# Nanobody substitutions against a DUF3791 protein

The target is a bacterial DUF3791 domain-containing protein.

Target sequence: MLTKQRRNIINFMVACINEFSSKFGLSTTEAFDYLHKYNGIAFIKDHYEVEHCLGLEDTIEDLVVVCKNNGGLLT

Starting nanobody, numbered sequentially: QVQLQESGGGLVQAGGSLRLSCAASGNTSGIRVMGWYRQAPGKEREFVAAITTRGNTAYADSVKGRFTISRDNAKNTVYLQMNSLKPEDTAVYYCASPAYGYWGQGTQVTVSS

The two are predicted to dock like this:
Amino acid sequence: MLTKQRRNIINFMVACINEFSSKFGLSTTEAFDYLHKYNGIAFIKDHYEVEHCLGLEDTIEDLVVVCKNNGGLLT
Amino acid sequence: QVQLQESGGGLVQAGGSLRLSCAASGNTSGIRVMGWYRQAPGKEREFVAAITTRGNTAYADSVKGRFTISRDNAKNTVYLQMNSLKPEDTAVYYCASPAYGYWGQGTQVTVSS
């Protein structure tokens, strides 16, 4: 049970990073570094229960807002 | 600025029902997800339910089958129908859109045995 949930969180996080990468034309490394610096990775972990139930597009829009509120420039 | 106003909290006997409302006002055009969180004394705040503007819903395992979240897009209002209430549902319930930093003041729900 715990191993399955950890795997699900990691898989969701990877999906978010890949979609963010595609949206902004970033490499996967650049997308991760940006999301990490501006608290997007922490947001995914802290709000997994809600965000993994939403459409991926909705989560990416939430990440854009979260990062912007923490100093990020991507809109 | 967005303001979230909860209403509908109160005292109810176990097994009873209660309906919470959360009205959003101000510049709400960018709010895509609204939800309910709760905090009991001495415990961390926990997720209860959320709904998107498209109608997708999410629930905490502890409330599935008992609570139903809904929204009225014309009124920018979200509702939480709470059925089969238990004493452990006693908490302050907050309406929130956490991605945008918006939180209501909270409404007390007390479930007596």

All structures and binding outcomes here are computed predictions, not measurements.

## Round 1: T52S and P98I

The binder's T52, in CDR2, rests against target L54, and its P98, in CDR3, against target H47. Together, T52S and P98I are predicted to boost binding, and both enter the working design.

S52 hydrogen-bonds to target D58, while I98 keeps H47 and reaches F43. Binder A99 shifts from F43 to V65, and binder R32 loses its salt bridge to D58. The new hydrogen bond and the broader hydrophobic contact are both plausible contributors, but their effects cannot be separated.

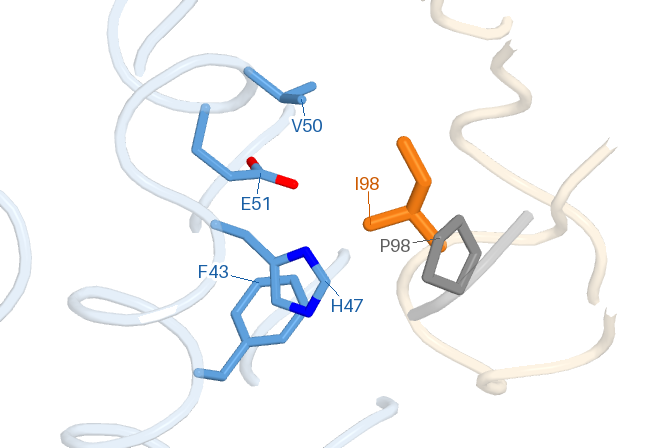
P98I beside target F43, H47, V50 and E51, with the old side chain gray, the new one orange and target residues blue. Throughout, dashed lines are the polar contacts of just the one model drawn; only those that persist from model to model count as bonds in the text.

## Round 2: A58I and A99F

These substitutions enlarge the binder's A58 (CDR2), which touches target C53, and A99 (CDR3), which touches target D62 and V65. The calculation strongly disfavors the pair, so neither is kept.

No reliable bound arrangement emerges. Crowding is possible at either site.

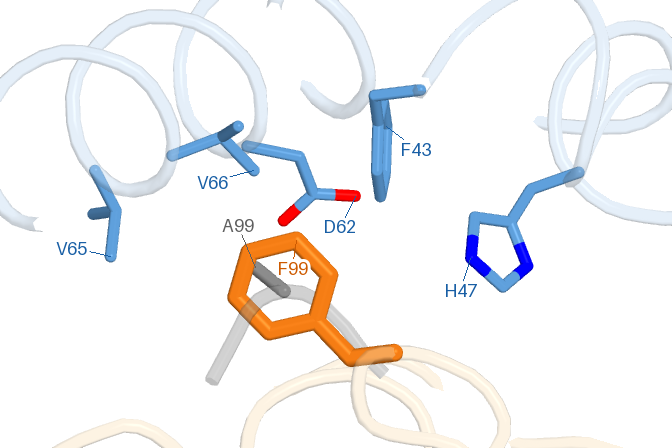
A99F with target F43, D62, V65 and V66.

## Round 3: N56V and T57M

In CDR2, N56 contacts target L54 and hydrogen-bonds to D58, whereas T57 only grazes C53 and L54. With N56V and T57M, predicted binding is essentially unchanged, and the working design stands.

V56 retains L54 but cannot make the side-chain hydrogen bond, and M57 hardly reaches C53. Both positions appear tolerant, although opposing effects could cancel.

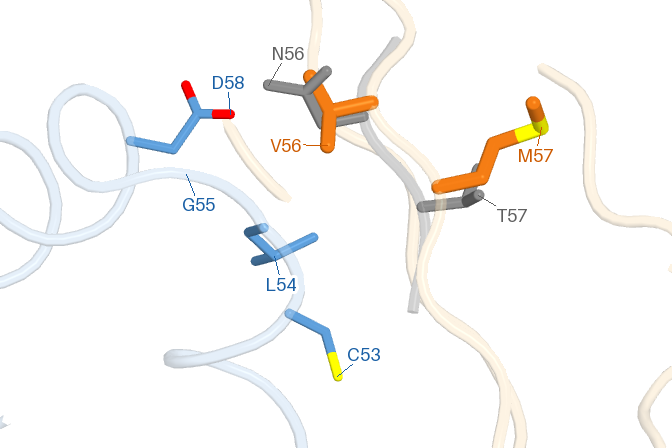
N56V and T57M near target C53, L54, G55 and D58.

## Round 4: S52H

Histidine replaces the CDR2 serine that hydrogen-bonds to target D58. The variant is predicted to bind worse, and S52 stays.

H52 lies against L54 and D58 without that hydrogen bond. Binder R54 also loses its salt bridges to target E57 and E61, though binder Y37 gains a hydrogen bond to H47. The ring probably disturbs the polar contacts around it.

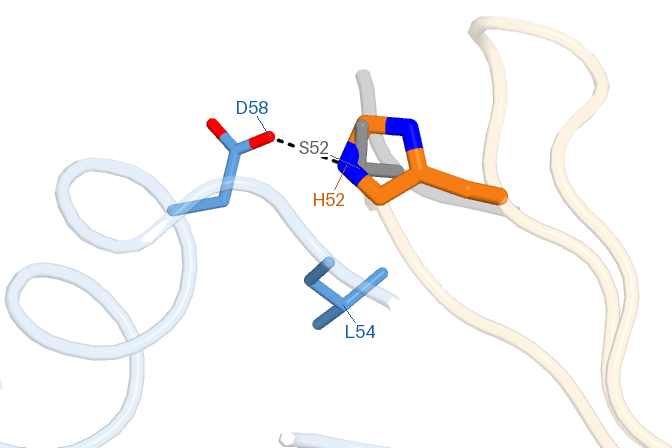
S52H next to target L54 and D58.

## Round 5: N56D

N56D puts a negative charge on the CDR2 residue that touches target L54 and hydrogen-bonds to D58. The calculation shows little preference, and N56 is retained.

D56 hydrogen-bonds to the backbone of target G55 but sits near the like-charged D58. Binder R32 regains its salt bridge to D58 while binder R54 loses the one to E61, so gains and losses may balance.

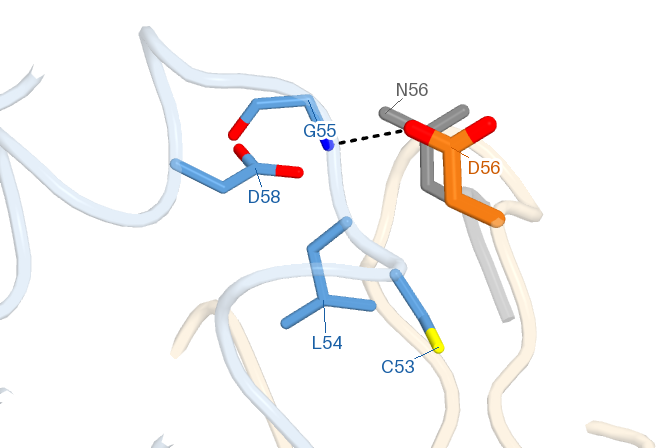
D56 in place of N56, with target L54, G55 and D58.

## Round 6: A58S

Serine adds a hydroxyl to the CDR2 alanine resting on target C53. Predicted binding stays about level, and the substitution is not adopted.

S58 contacts target V50 and hydrogen-bonds to the backbone of E49 and V50. These bonds may only repay the cost of stripping water from the hydroxyl.

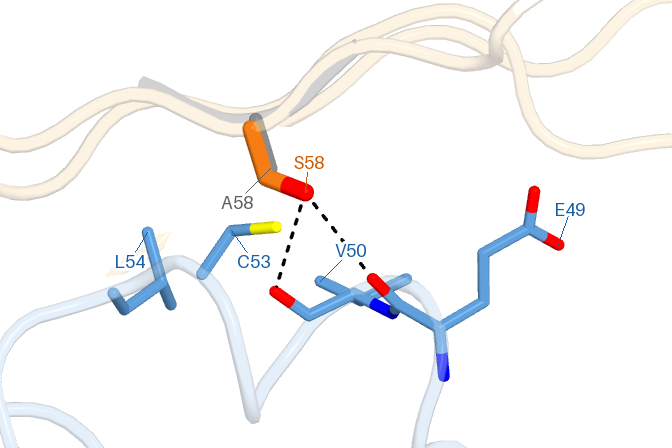
A58S among target E49, V50, C53 and L54.

## Round 7: S52N

The binder's S52, hydrogen-bonded to target D58, becomes asparagine. This is predicted to be roughly neutral, leaving the working design as it is.

N52 preserves the hydrogen bond and also touches L54, although binder N56 loses its own bond to D58. Set beside S52H, this suggests that position 52 suits a compact side chain that bonds to the aspartate.

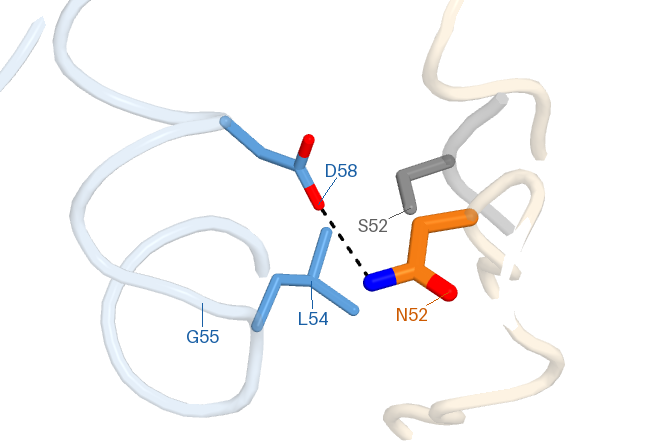
S52N with target L54, G55 and D58.

## Round 8: A99K

A long, positive lysine replaces the CDR3 alanine lying against target D62 and V65. A large predicted loss follows, and A99 remains.

The model cannot place this variant on the target with confidence. Lysine could in principle pair with D62, but the site probably lacks room for it.

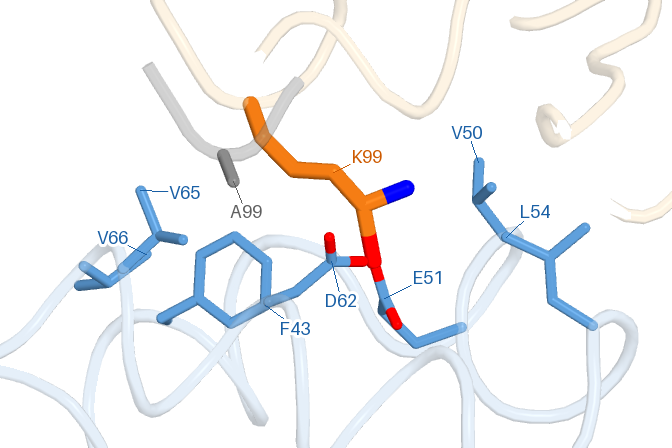
A99K with target residues including F43, D62, V65 and V66.

## Round 9: G101D

G101, in CDR3, has no persistent contact with the target. G101D is expected to help and joins the working design.

D101 makes no lasting contact either, and binder Y100 loses touch with target N69. The contacts do not explain the gain, though replacing a flexible glycine might steady the loop.

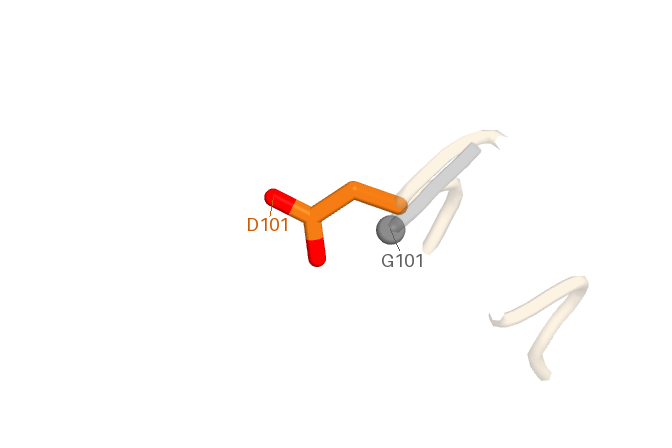
G101D, with no target residue close enough to be drawn.

## Round 10: Y100L

Leucine replaces the CDR3 tyrosine that rests on target V65. The result is a predicted gain, and L100 is carried forward.

L100 touches the same valine. A smaller aliphatic side chain may fit this hydrophobic spot on the helix better than an aromatic ring does.

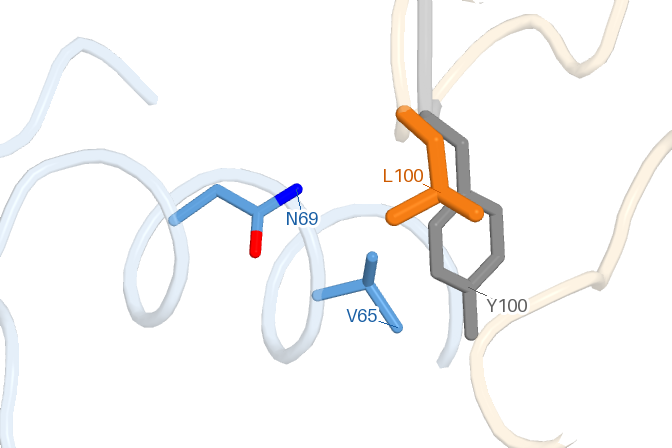
Y100L beside target V65 and N69.

## Round 11: A58M and A99V

Methionine replaces binder A58, against target C53, and valine replaces binder A99, against target D62 and V65. The combination is predicted to diminish binding sharply and is set aside.

M58 still touches C53, and V99 extends its contacts to F43 and V66. However, binder L100 loses V65 and binder V33 loses D62. The added bulk may displace these residues, but neither substitution can be singled out.

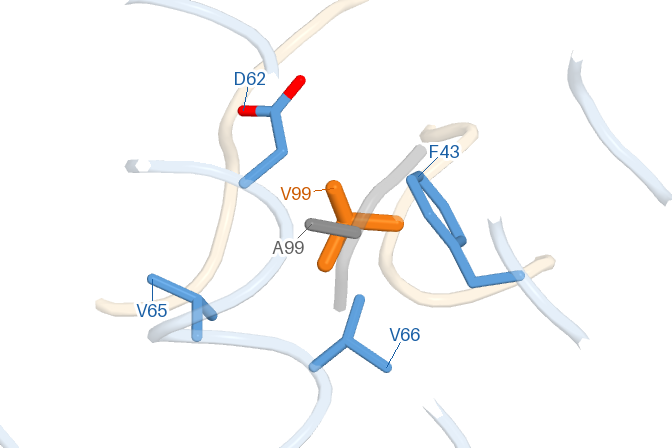
A99V against target F43, D62, V65 and V66.

## Round 12: A99R

A99R places arginine at the CDR3 position that contacts target D62 and V65. It is predicted to bind far worse, so alanine stays.

As with lysine, no dependable model of the complex results. The nearby acid apparently cannot compensate for so large a side chain.

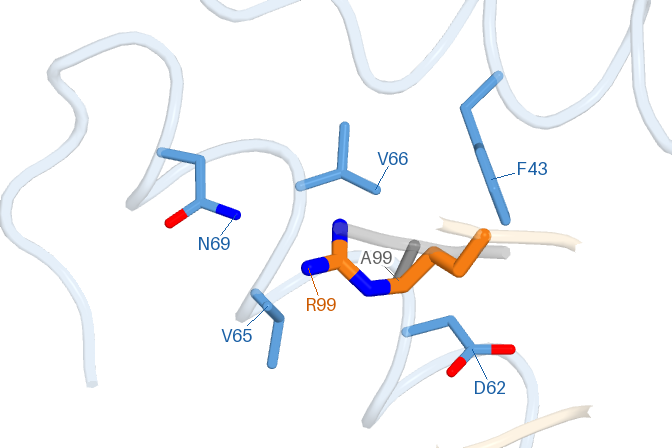
A99R near target F43, D62, V65, V66 and N69.

## Round 13: L100F

Phenylalanine replaces the CDR3 leucine on target V65. The calculation strongly disfavors it, and the working design keeps L100.

F100 touches both V65 and N69, so the contacts alone do not account for the loss. Since leucine is also favored over tyrosine, a rigid, flat ring probably fits poorly here.

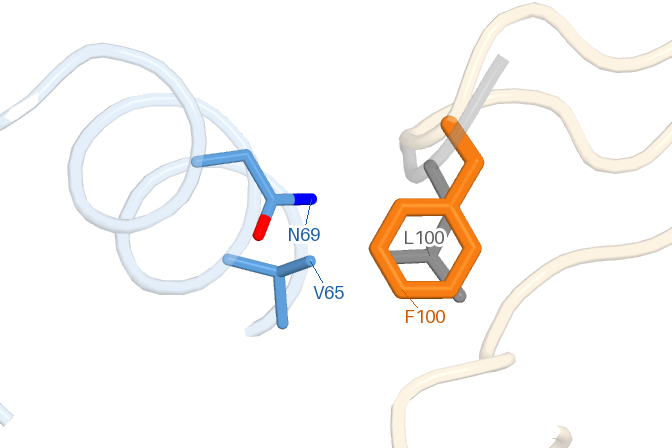
L100F with target V65 and N69.

## Round 14: A58R

The CDR2 alanine against target C53 becomes arginine. This is expected to hurt and is not carried forward.

R58 keeps C53 and gains a salt bridge and a backbone hydrogen bond to target E49. Meanwhile, binder A99 loses D62 and V65. Accommodating arginine may shift the nanobody, costing more in CDR3 than the new bonds return.

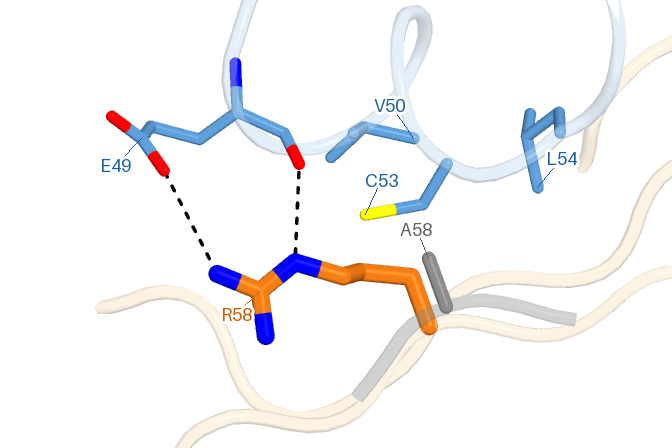
A58R beside target E49, V50, C53 and L54.

## Round 15: L100M

Methionine takes the place of the CDR3 leucine that contacts target V65. Predicted binding hardly moves, and L100 is retained.

M100 only brushes V65 and N69. Its tolerance is consistent with a preference for a nonaromatic hydrophobic residue, even one making light contact.

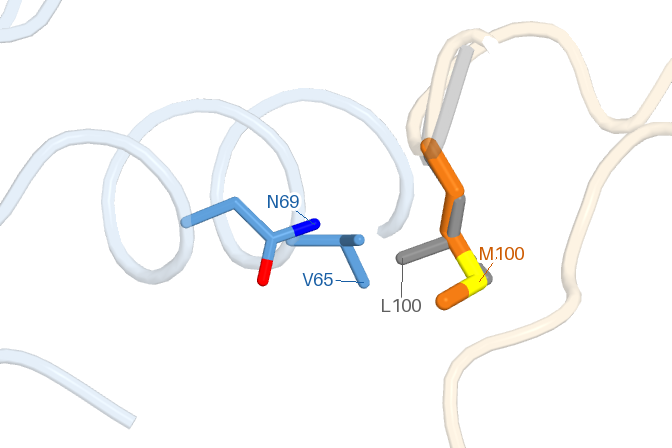
L100M near target V65 and N69.

## Round 16: A99I

Isoleucine replaces the CDR3 alanine against target D62 and V65. The substitution is predicted to diminish binding, and A99 stays.

I99 adds contacts with F43 and V66, but binder I98 loses F43, L100 loses V65 and V33 loses D62. The larger residue seems to gain its contacts at its neighbors' expense.

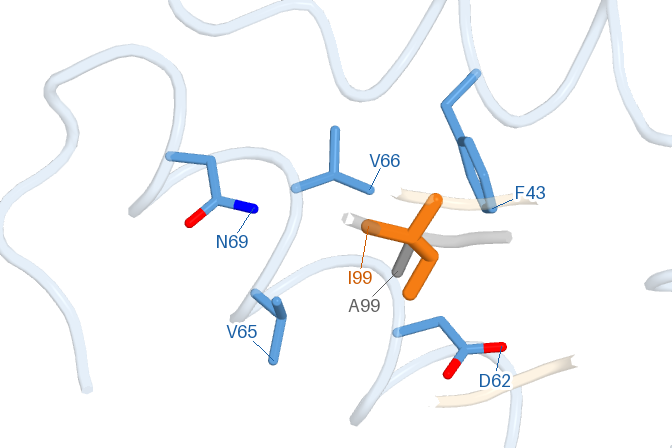
A99I among target F43, D62, V65 and V66.

## Final design

The best design is the one reached in round 10, carrying T52S, P98I, Y100L and G101D. It is predicted to bind far better than the starting nanobody, with moderate confidence in the modeled interface.

Final sequence: QVQLQESGGGLVQAGGSLRLSCAASGNTSGIRVMGWYRQAPGKEREFVAAISTRGNTAYADSVKGRFTISRDNAKNTVYLQMNSLKPEDTAVYYCASIALDYWGQGTQVTVSS

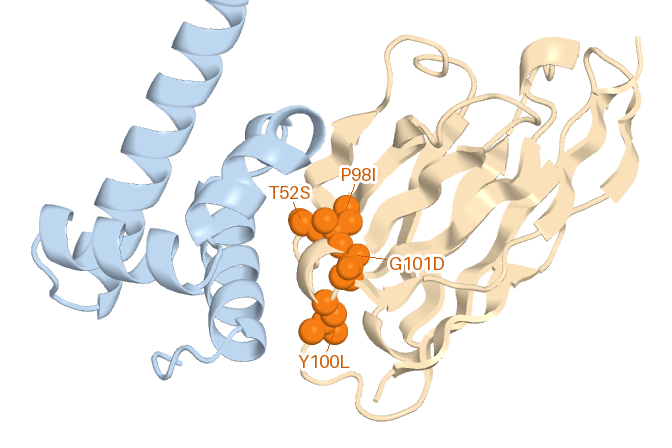
The final complex, with the target pale blue, the binder pale orange and side chains that differ from the start as orange spheres.

## What the predictions favor

In CDR3, the predictions favor aliphatic side chains of the right size: I98 against target F43 and H47, a small A99 against D62 and V65, and leucine or methionine at 100 near V65. Aspartate is preferred to glycine at 101, for reasons the contacts leave open.

In CDR2, position 52 suits serine or asparagine hydrogen-bonded to target D58, and position 58 suits alanine or serine. Positions 56 and 57 appear more permissive. Binder R54 forms salt bridges with the acidic E57, D58 and E61. Binder R32 lies against E61 and V65, V33 against L54 and D62, and framework F47 against E49 and V50, although none of these four binder residues is varied.

The calculation disfavors enlarging A99, especially to lysine or arginine, as well as aromatic rings at 100, histidine at 52 and arginine at 58. On this target, extra contacts from a larger side chain often come with lost contacts elsewhere and weaker predicted binding.